# Designing a minibinder against a DUF3168 domain-containing protein

The target is a DUF3168 domain-containing protein from Bacillota.

Target sequence: MTLKEIRDWLKPKVPGIGNAYIGRTDPAKEKSICVYGRASSPDTIAVGGLANTSTATKGISILVQWSKDPDAAEVKAKSIYDIFKGTHAVINGTECFFNMLNNEPVPVGINDKDIYEYVIDLNIVYKRG

Starting minibinder: DHYIEAVLRAEGYTDDQITNALGFVRFAMSGGKPLTEADVEVNVAQMARGQGEEERNRIRRLHRRTAELLSQ

The predicted pose of the binder on its target:
Amino acid sequence: MTLKEIRDWLKPKVPGIGNAYIGRTDPAKEKSICVYGRASSPDTIAVGGLANTSTATKGISILVQWSKDPDAAEVKAKSIYDIFKGTHAVINGTECFFNMLNNEPVPVGINDKDIYEYVIDLNIVYKRG
Amino acid sequence: DHYIEAVLRAEGYTDDQITNALGFVRFAMSGGKPLTEADVEVNVAQMARGQGEEERNRIRRLHRRTAELLSQ
Repeated sequence: MTLKEIRDWLKPKVPGIGNAYIGRTDPAKEKSICVYGRASSPDTIAVGGLANTSTATKGISILVQWSKDPDAAEVKAKSIYDIFKGTHAVINGTECFFNMLNNEPVPVGINDKDIYEYVIDLNIVYKRG
Repeated sequence: DHYIEAVLRAEGYTDDQITNALGFVRFAMSGGKPLTEADVEVNVAQMARGQGEEERNRIRRLHRRTAELLSQ
């Protein structure tokens, strides 16, 4: 499962989105998201052995770079978070489950272009295929 | 699903725990597959990250119980 497949699946599910990036964002662009790879959790892999599971895990982070209005930024970050929370989806023909690492989007401050930023960290558990 | 959620809530699980377990068990059992202990351990490691064995066992029971209710 690639970051491109995840980004392409996510983009049409976010109303009003401008840009959906992979690995790098333009800090001046409002209504933007960026998908980053994150290392898989060692705790998930180390117990029970990979040979005994029908699934694999990919760690990702979503940067939400939405608005210079703090309320609009928070509302949008929560709505994007809810796309994943507790859901079972098919991404490019692969069944997956989204495991959220935090109970809500994490505010990470205001960037140099006055845009409020949130990070959504999750693990994607997907069928070995 | 209101019935399953009500039963699990009455058994002392939080709404967040129920939502996660229900989604994961449905995913794991999709296509008619049984829920395996190896699959349960994947999600228990995530949900009970940083927790002791008592909490891990409680979350294991949540997954097994959820699978039972979904099979009825």

All structures and binding outcomes described here come from prediction, and none has been measured.

## F to L at position 24

The binder's F24, in helix 2, packs against the target's F97. With leucine in its place, the design is a poorer predicted binder, and the starting sequence remains the running best. No reliable binding arrangement emerges, suggesting that a smaller aliphatic group cannot replace the contact between aromatic rings.

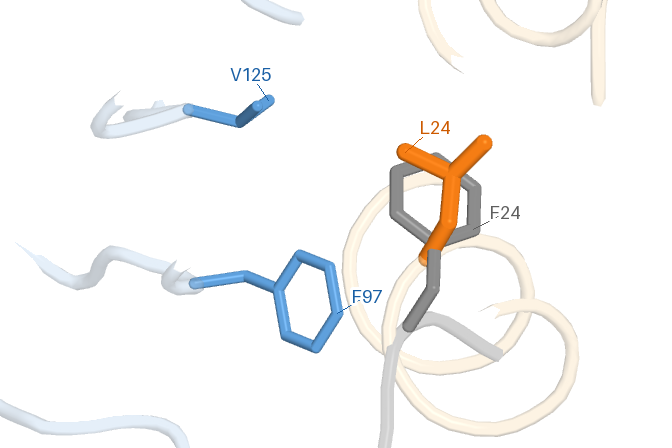
F to L at position 24 near target F97 and V125, with the old side chain gray, the new one orange and target residues blue. Here and below, any dashes link polar atoms that lie close in one sampled model; the description keeps to bonds found in a majority of the models.

## V to A at position 7 and M to L at position 47

Neither binder residue, V7 in helix 1 or M47 in helix 3, touches the target consistently. Together the substitutions are expected to enhance affinity, and both enter the running best. A7 and L47 also lack steady contacts, so the interface offers no explanation, and neither can be credited alone.

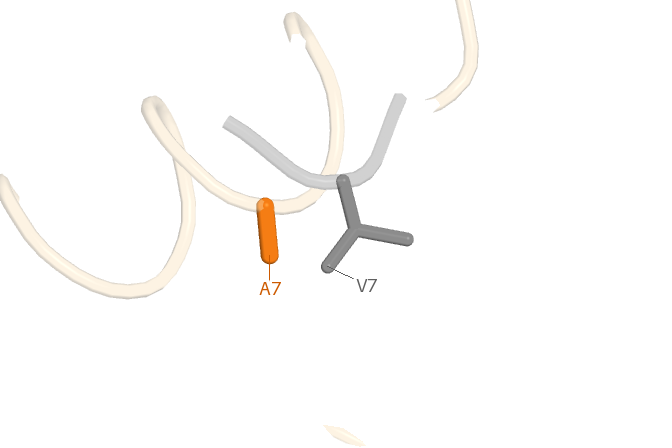
V to A at position 7, with no target residue close enough to draw.

## A to I at position 28

In binder helix 2, A28 just grazes the target's K127. The predicted effect of isoleucine is positive, and it is carried forward. I28 lightly touches target S54, T55 and K127, while the binder's Q46 gains a hydrogen bond to the backbone of target M100. The larger side chain may help seat the binder, although its own contacts are slight.

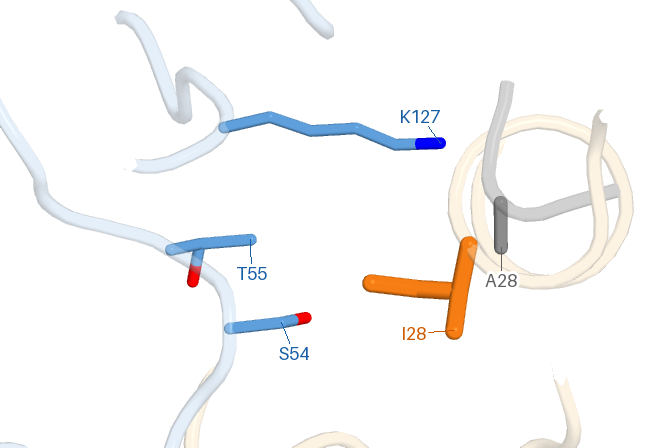
A to I at position 28, with target S54, T55 and K127.

## R to Q at position 49

R49, in a binder loop, hydrogen-bonds to the backbone of target L101. The glutamine design underperforms in silico and is set aside. Q49 finds no lasting contact, perhaps because it lacks arginine's reach.

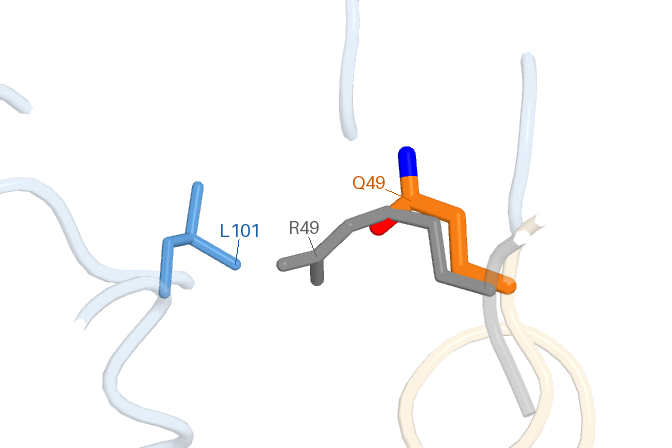
R to Q at position 49, with target L101.

## D to H at position 39

From binder helix 3, D39 hydrogen-bonds to the backbone and side chain of S54 in a target loop. Histidine is expected to reduce affinity sharply and is not kept. H39 rests against target T53 without those bonds, and the binder's F27 loses contact with target T55. The ring probably cannot reproduce the fit of a compact carboxylate.

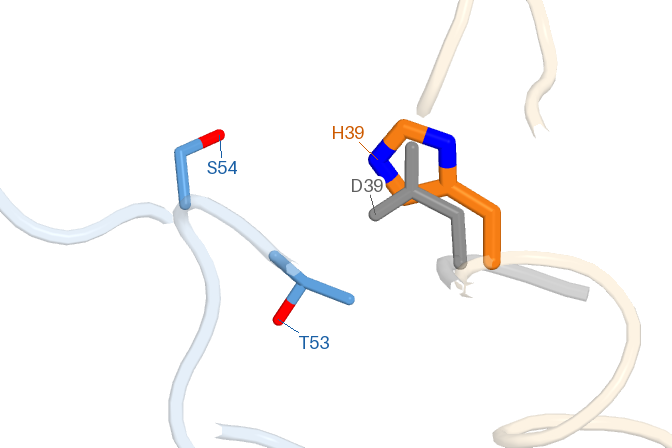
D to H at position 39, with target T53 and S54.

## G to S at position 23

The binder's G23, in helix 2, makes only marginal contact with target F97. Serine yields a much poorer predicted binder, so glycine stays. S23 hydrogen-bonds to the backbone of target G86, T87 and H88 and lies against G86, T87 and F97, but the binder's N20 stops packing on F97. Even a small side chain may crowd this close approach, despite adding bonds.

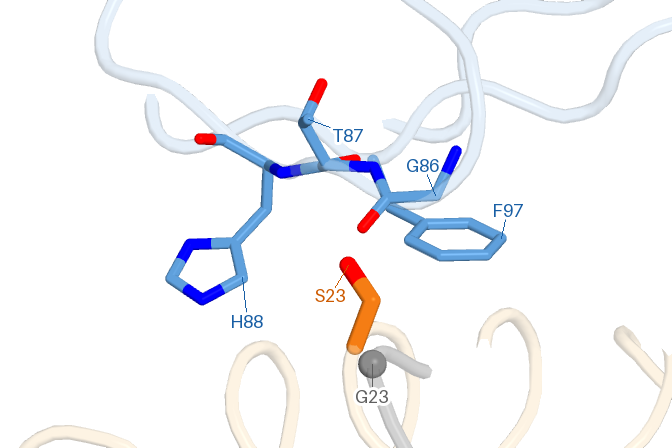
G to S at position 23, with target G86, T87, H88 and F97.

## D to S at position 39

Serine replaces the binder aspartate that bonds to target S54. The predicted effect is negative, and D39 is retained. S39 has no steady partner on the target; its hydroxyl is probably too short to stand in for the carboxylate.

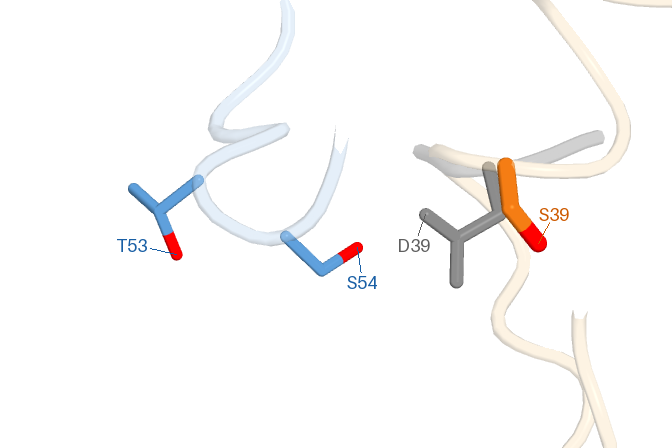
D to S at position 39, with target T53 and S54.

## F to S at position 27

F27, in binder helix 2, lies against target T55, E95, C96, F97, V125, Y126 and K127, and forms a backbone hydrogen bond with K127. The serine design underperforms badly in silico and is discarded. It cannot be placed confidently on the target, as might follow from removing a large hydrophobic anchor.

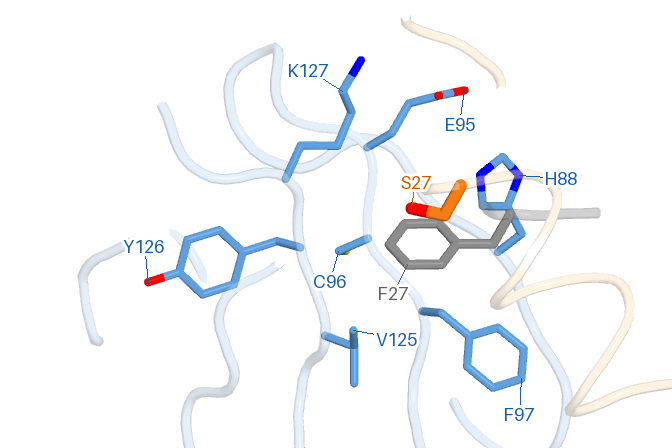
F to S at position 27, with target residues including F97, V125 and K127.

## F to M at position 27

Methionine replaces the binder ring that sits among target F97, V125 and Y126. A large reduction in affinity is expected, and F27 stays. M27 keeps many of the contacts and reaches target H88, but misses T55 and Y126; binder I28 and S30 add backbone hydrogen bonds with target K127. Hydrophobicity alone seems insufficient, with the site preferring a flat, rigid ring.

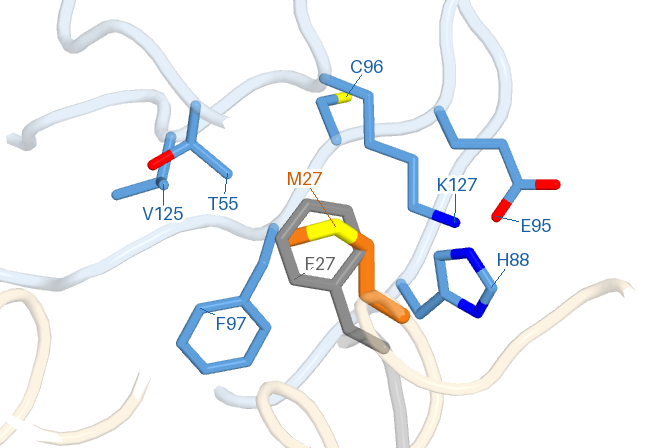
F to M at position 27, with target residues including T55, H88, F97 and V125.

## G to S at position 23 and R to Q at position 49

In the binder, G23 skims target F97 and R49 bonds to the backbone of target L101. The predicted effect of the pair is strongly negative, and neither is adopted. S23 presses against F97, the binder's N20 again loses its packing there, and Q49 is disengaged. Each substitution is unfavorable alone, so both may contribute.

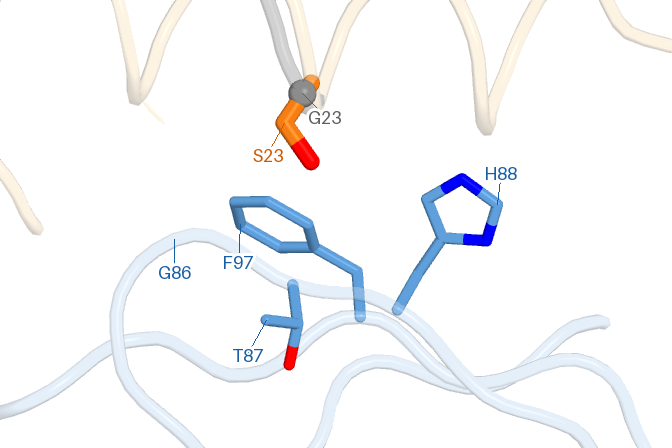
G to S at position 23, with target G86, T87, H88 and F97.

## F to L at position 27 and N to Y at position 43

Binder F27 covers the strand surface around target F97, while N43, in helix 3, hydrogen-bonds to target N99. This design is a far poorer predicted binder and is dropped. No dependable complex is modelled. Losing the ring is a plausible cause, given the other position 27 designs, but the part played by Y43 cannot be separated.

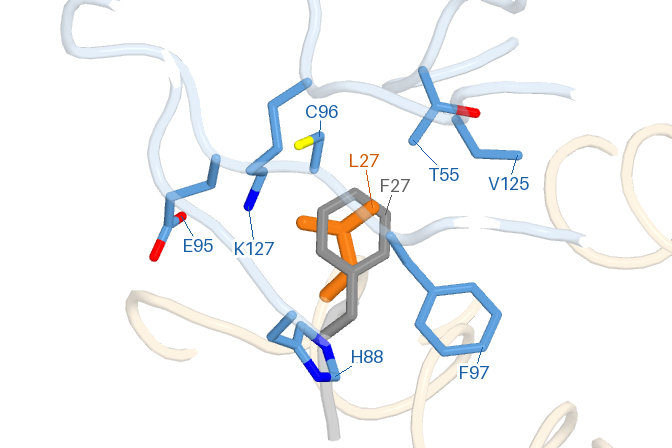
F to L at position 27, with target residues including F97, V125 and K127.

## S to N at position 30

S30, in a binder loop, hydrogen-bonds to target E95 and K127. Asparagine leaves predicted affinity essentially unchanged, and the running best keeps serine. N30 bonds only to E95, which suggests that the bond to K127 is dispensable.

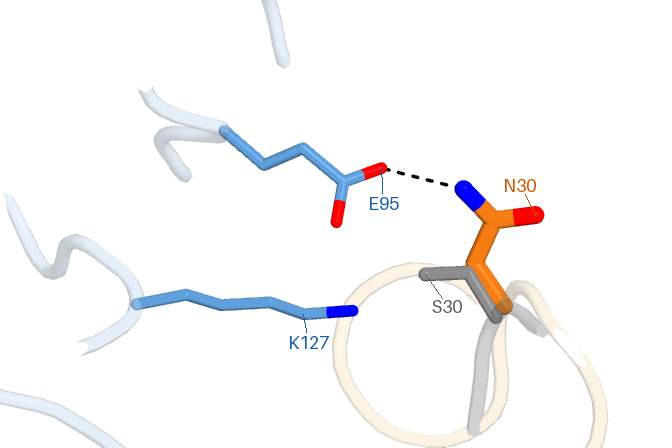
S to N at position 30, with target E95 and K127.

## D to E at position 39

Glutamate lengthens the acidic binder side chain that bonds to target S54. It is expected to reduce affinity greatly and is not carried forward. E39 loses those bonds and merely brushes target T55. Alongside histidine and serine, this implies that precise geometry matters and that negative charge is not enough.

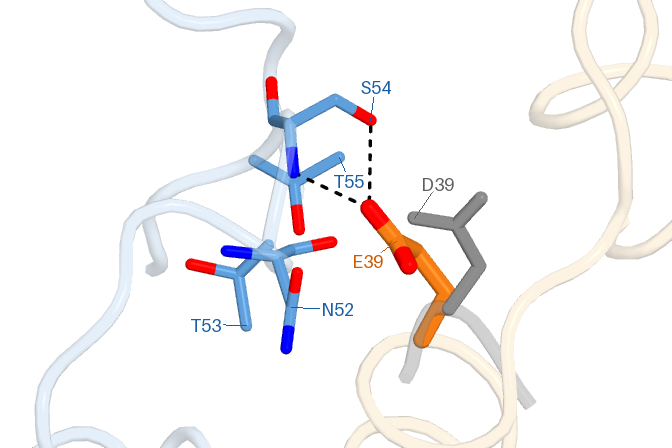
D to E at position 39, with target N52, T53, S54 and T55.

## Q to T at position 46 and R to I at position 49

Q46, in binder helix 3, packs against target N99 and hydrogen-bonds to N123 and the M100 backbone; binder R49 bonds to the target's L101 backbone. The combination underperforms in silico, leaving the running best as it is. T46 keeps only the packing, I49 makes no steady contact, and binder N20 no longer packs on target F97. The lost hydrogen bonds are a likely cause, though neither substitution is isolated.

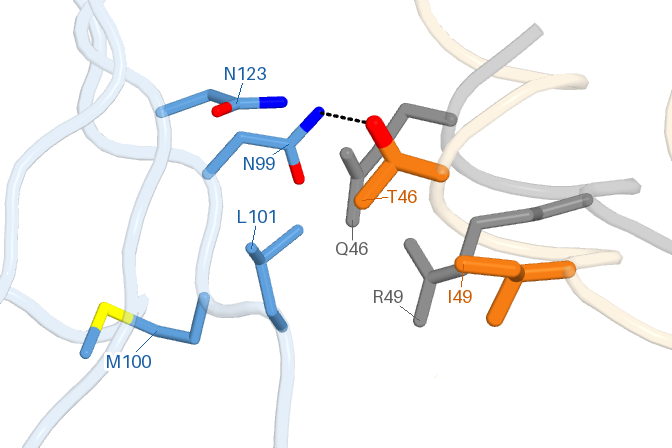
Q to T at position 46 and R to I at position 49, with target N99, M100, L101 and N123.

## R to L at position 49

Leucine replaces the binder arginine that reaches the backbone of target L101. The predicted effect is negative, so R49 remains. Like glutamine and isoleucine, leucine fails to engage the target, pointing to a need for a long hydrogen-bond donor.

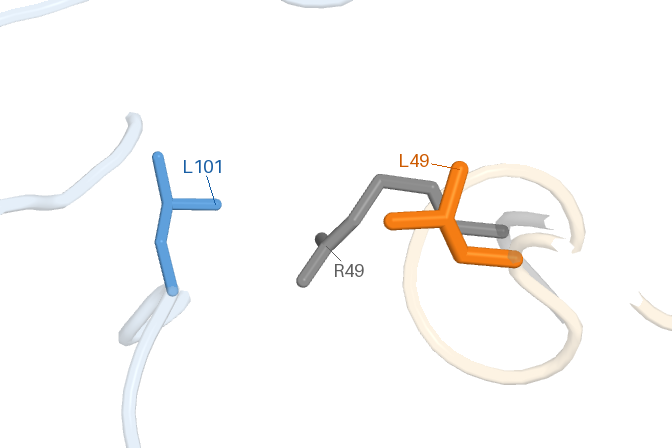
R to L at position 49, with target L101.

## N to L at position 20

In binder helix 2, N20 packs against target F97 and hydrogen-bonds to N99. Leucine makes a markedly poorer predicted binder and is rejected. L20 only grazes target G86 and F97. Although similar in size to asparagine, it has no amide to pair with N99, which probably accounts for the loss.

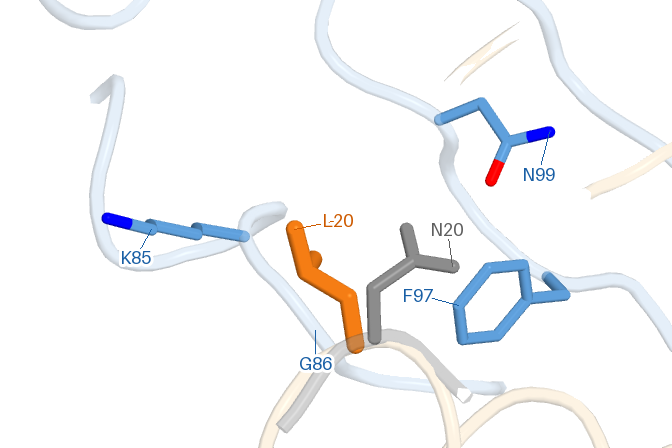
N to L at position 20, with target K85, G86, F97 and N99.

## D to A at position 16 and F to A at position 27

Binder D16, in helix 2, lightly touches target K85, while F27 contacts the patch around target F97 and V125. The double substitution is expected to reduce affinity severely and is not retained. The binder's placement becomes uncertain. Removing the ring could suffice to explain this, but the effect of A16 alone is unknown.

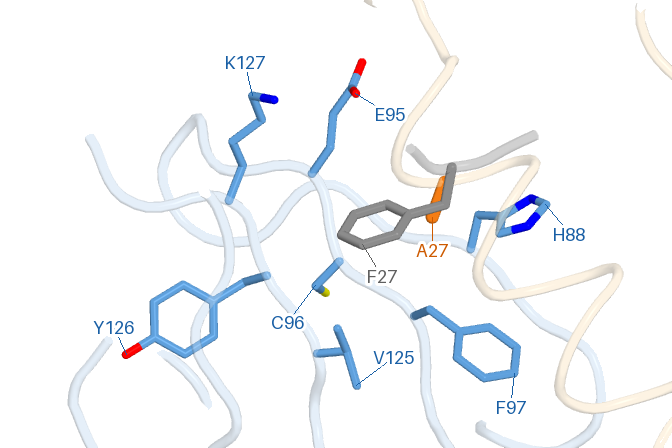
F to A at position 27, with target residues including F97, V125 and Y126.

## Y to F at position 13

Y13 lies in a binder loop with no consistent target contact. The phenylalanine design performs about equally in silico, and tyrosine is kept. F13 is likewise uninvolved, so the hydroxyl appears to matter little.

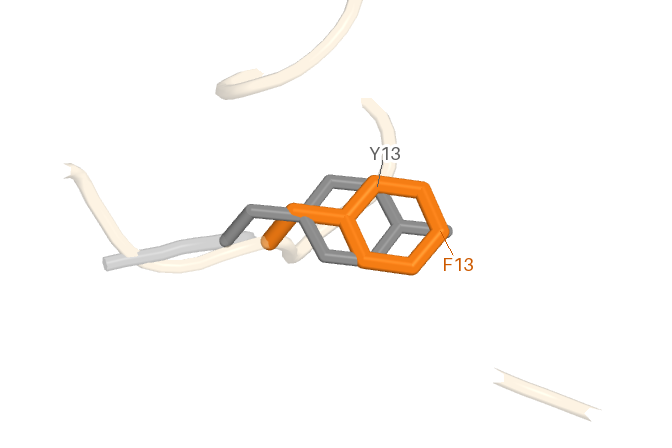
Y to F at position 13, with no target residue close enough to draw.

## Q to Y at position 46

Binder Q46 lies against target N99 and bonds to N123 and the M100 backbone. With tyrosine, the design outperforms the running best in silico and replaces it. Y46 gives up the N123 bond but keeps the one to M100, and packs across N99, M100 and L101. The ring probably helps by covering more surface while its hydroxyl preserves a polar link.

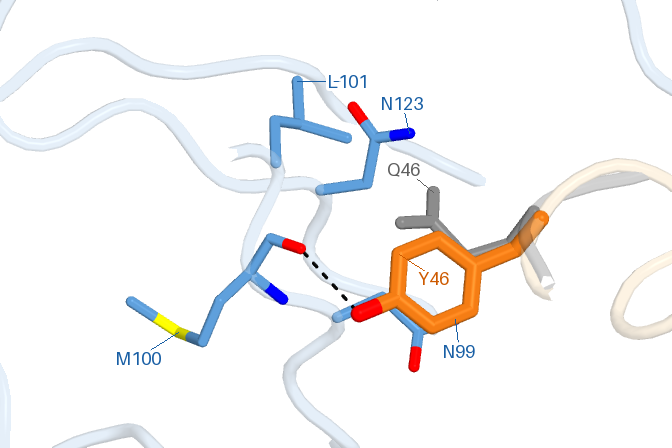
Q to Y at position 46, with target N99, M100, L101 and N123.

## The resulting design

The best design carries V to A at position 7, A to I at position 28, Q to Y at position 46 and M to L at position 47. It is a far better predicted binder than the starting sequence, with a confidently modelled interface.

Final sequence: DHYIEAALRAEGYTDDQITNALGFVRFIMSGGKPLTEADVEVNVAYLARGQGEEERNRIRRLHRRTAELLSQ

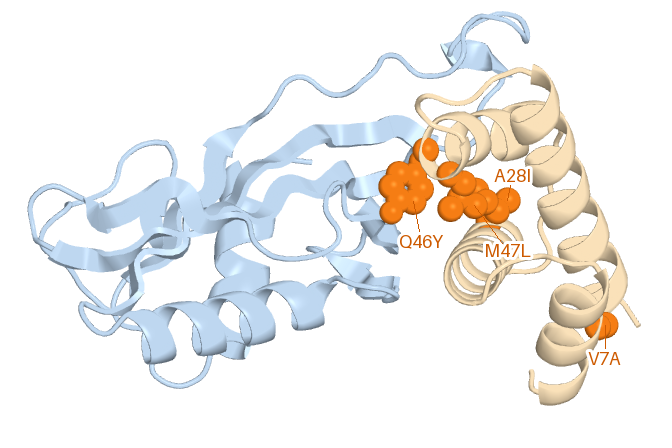
The final complex, with the target pale blue, the binder pale orange and side chains that differ from the start as orange spheres.

## What the target wants from a binder

On binder helix 2, the predictions favor phenylalanines at positions 24 and 27 against the target strands around F97. They also favor glycine at 23, asparagine at 20 to bond with target N99, and isoleucine over alanine at 28. The loop after this helix accepts serine or asparagine at 30, facing target E95.

On binder helix 3, they favor aspartate at 39 for target S54 and tyrosine at 46 across target N99 to L101, followed by arginine at 49 to reach the L101 backbone. Binder A38 and V42 pack against target T53 and binder N43 bonds to target N99, but none is tested alone.

The predictions argue against replacing either phenylalanine with a nonaromatic residue, crowding position 23, or sacrificing the hydrogen bonds at 20, 39 and 49. Matching size, charge or hydrophobicity is not enough at these sites, and extra contacts do not necessarily make a better predicted binder.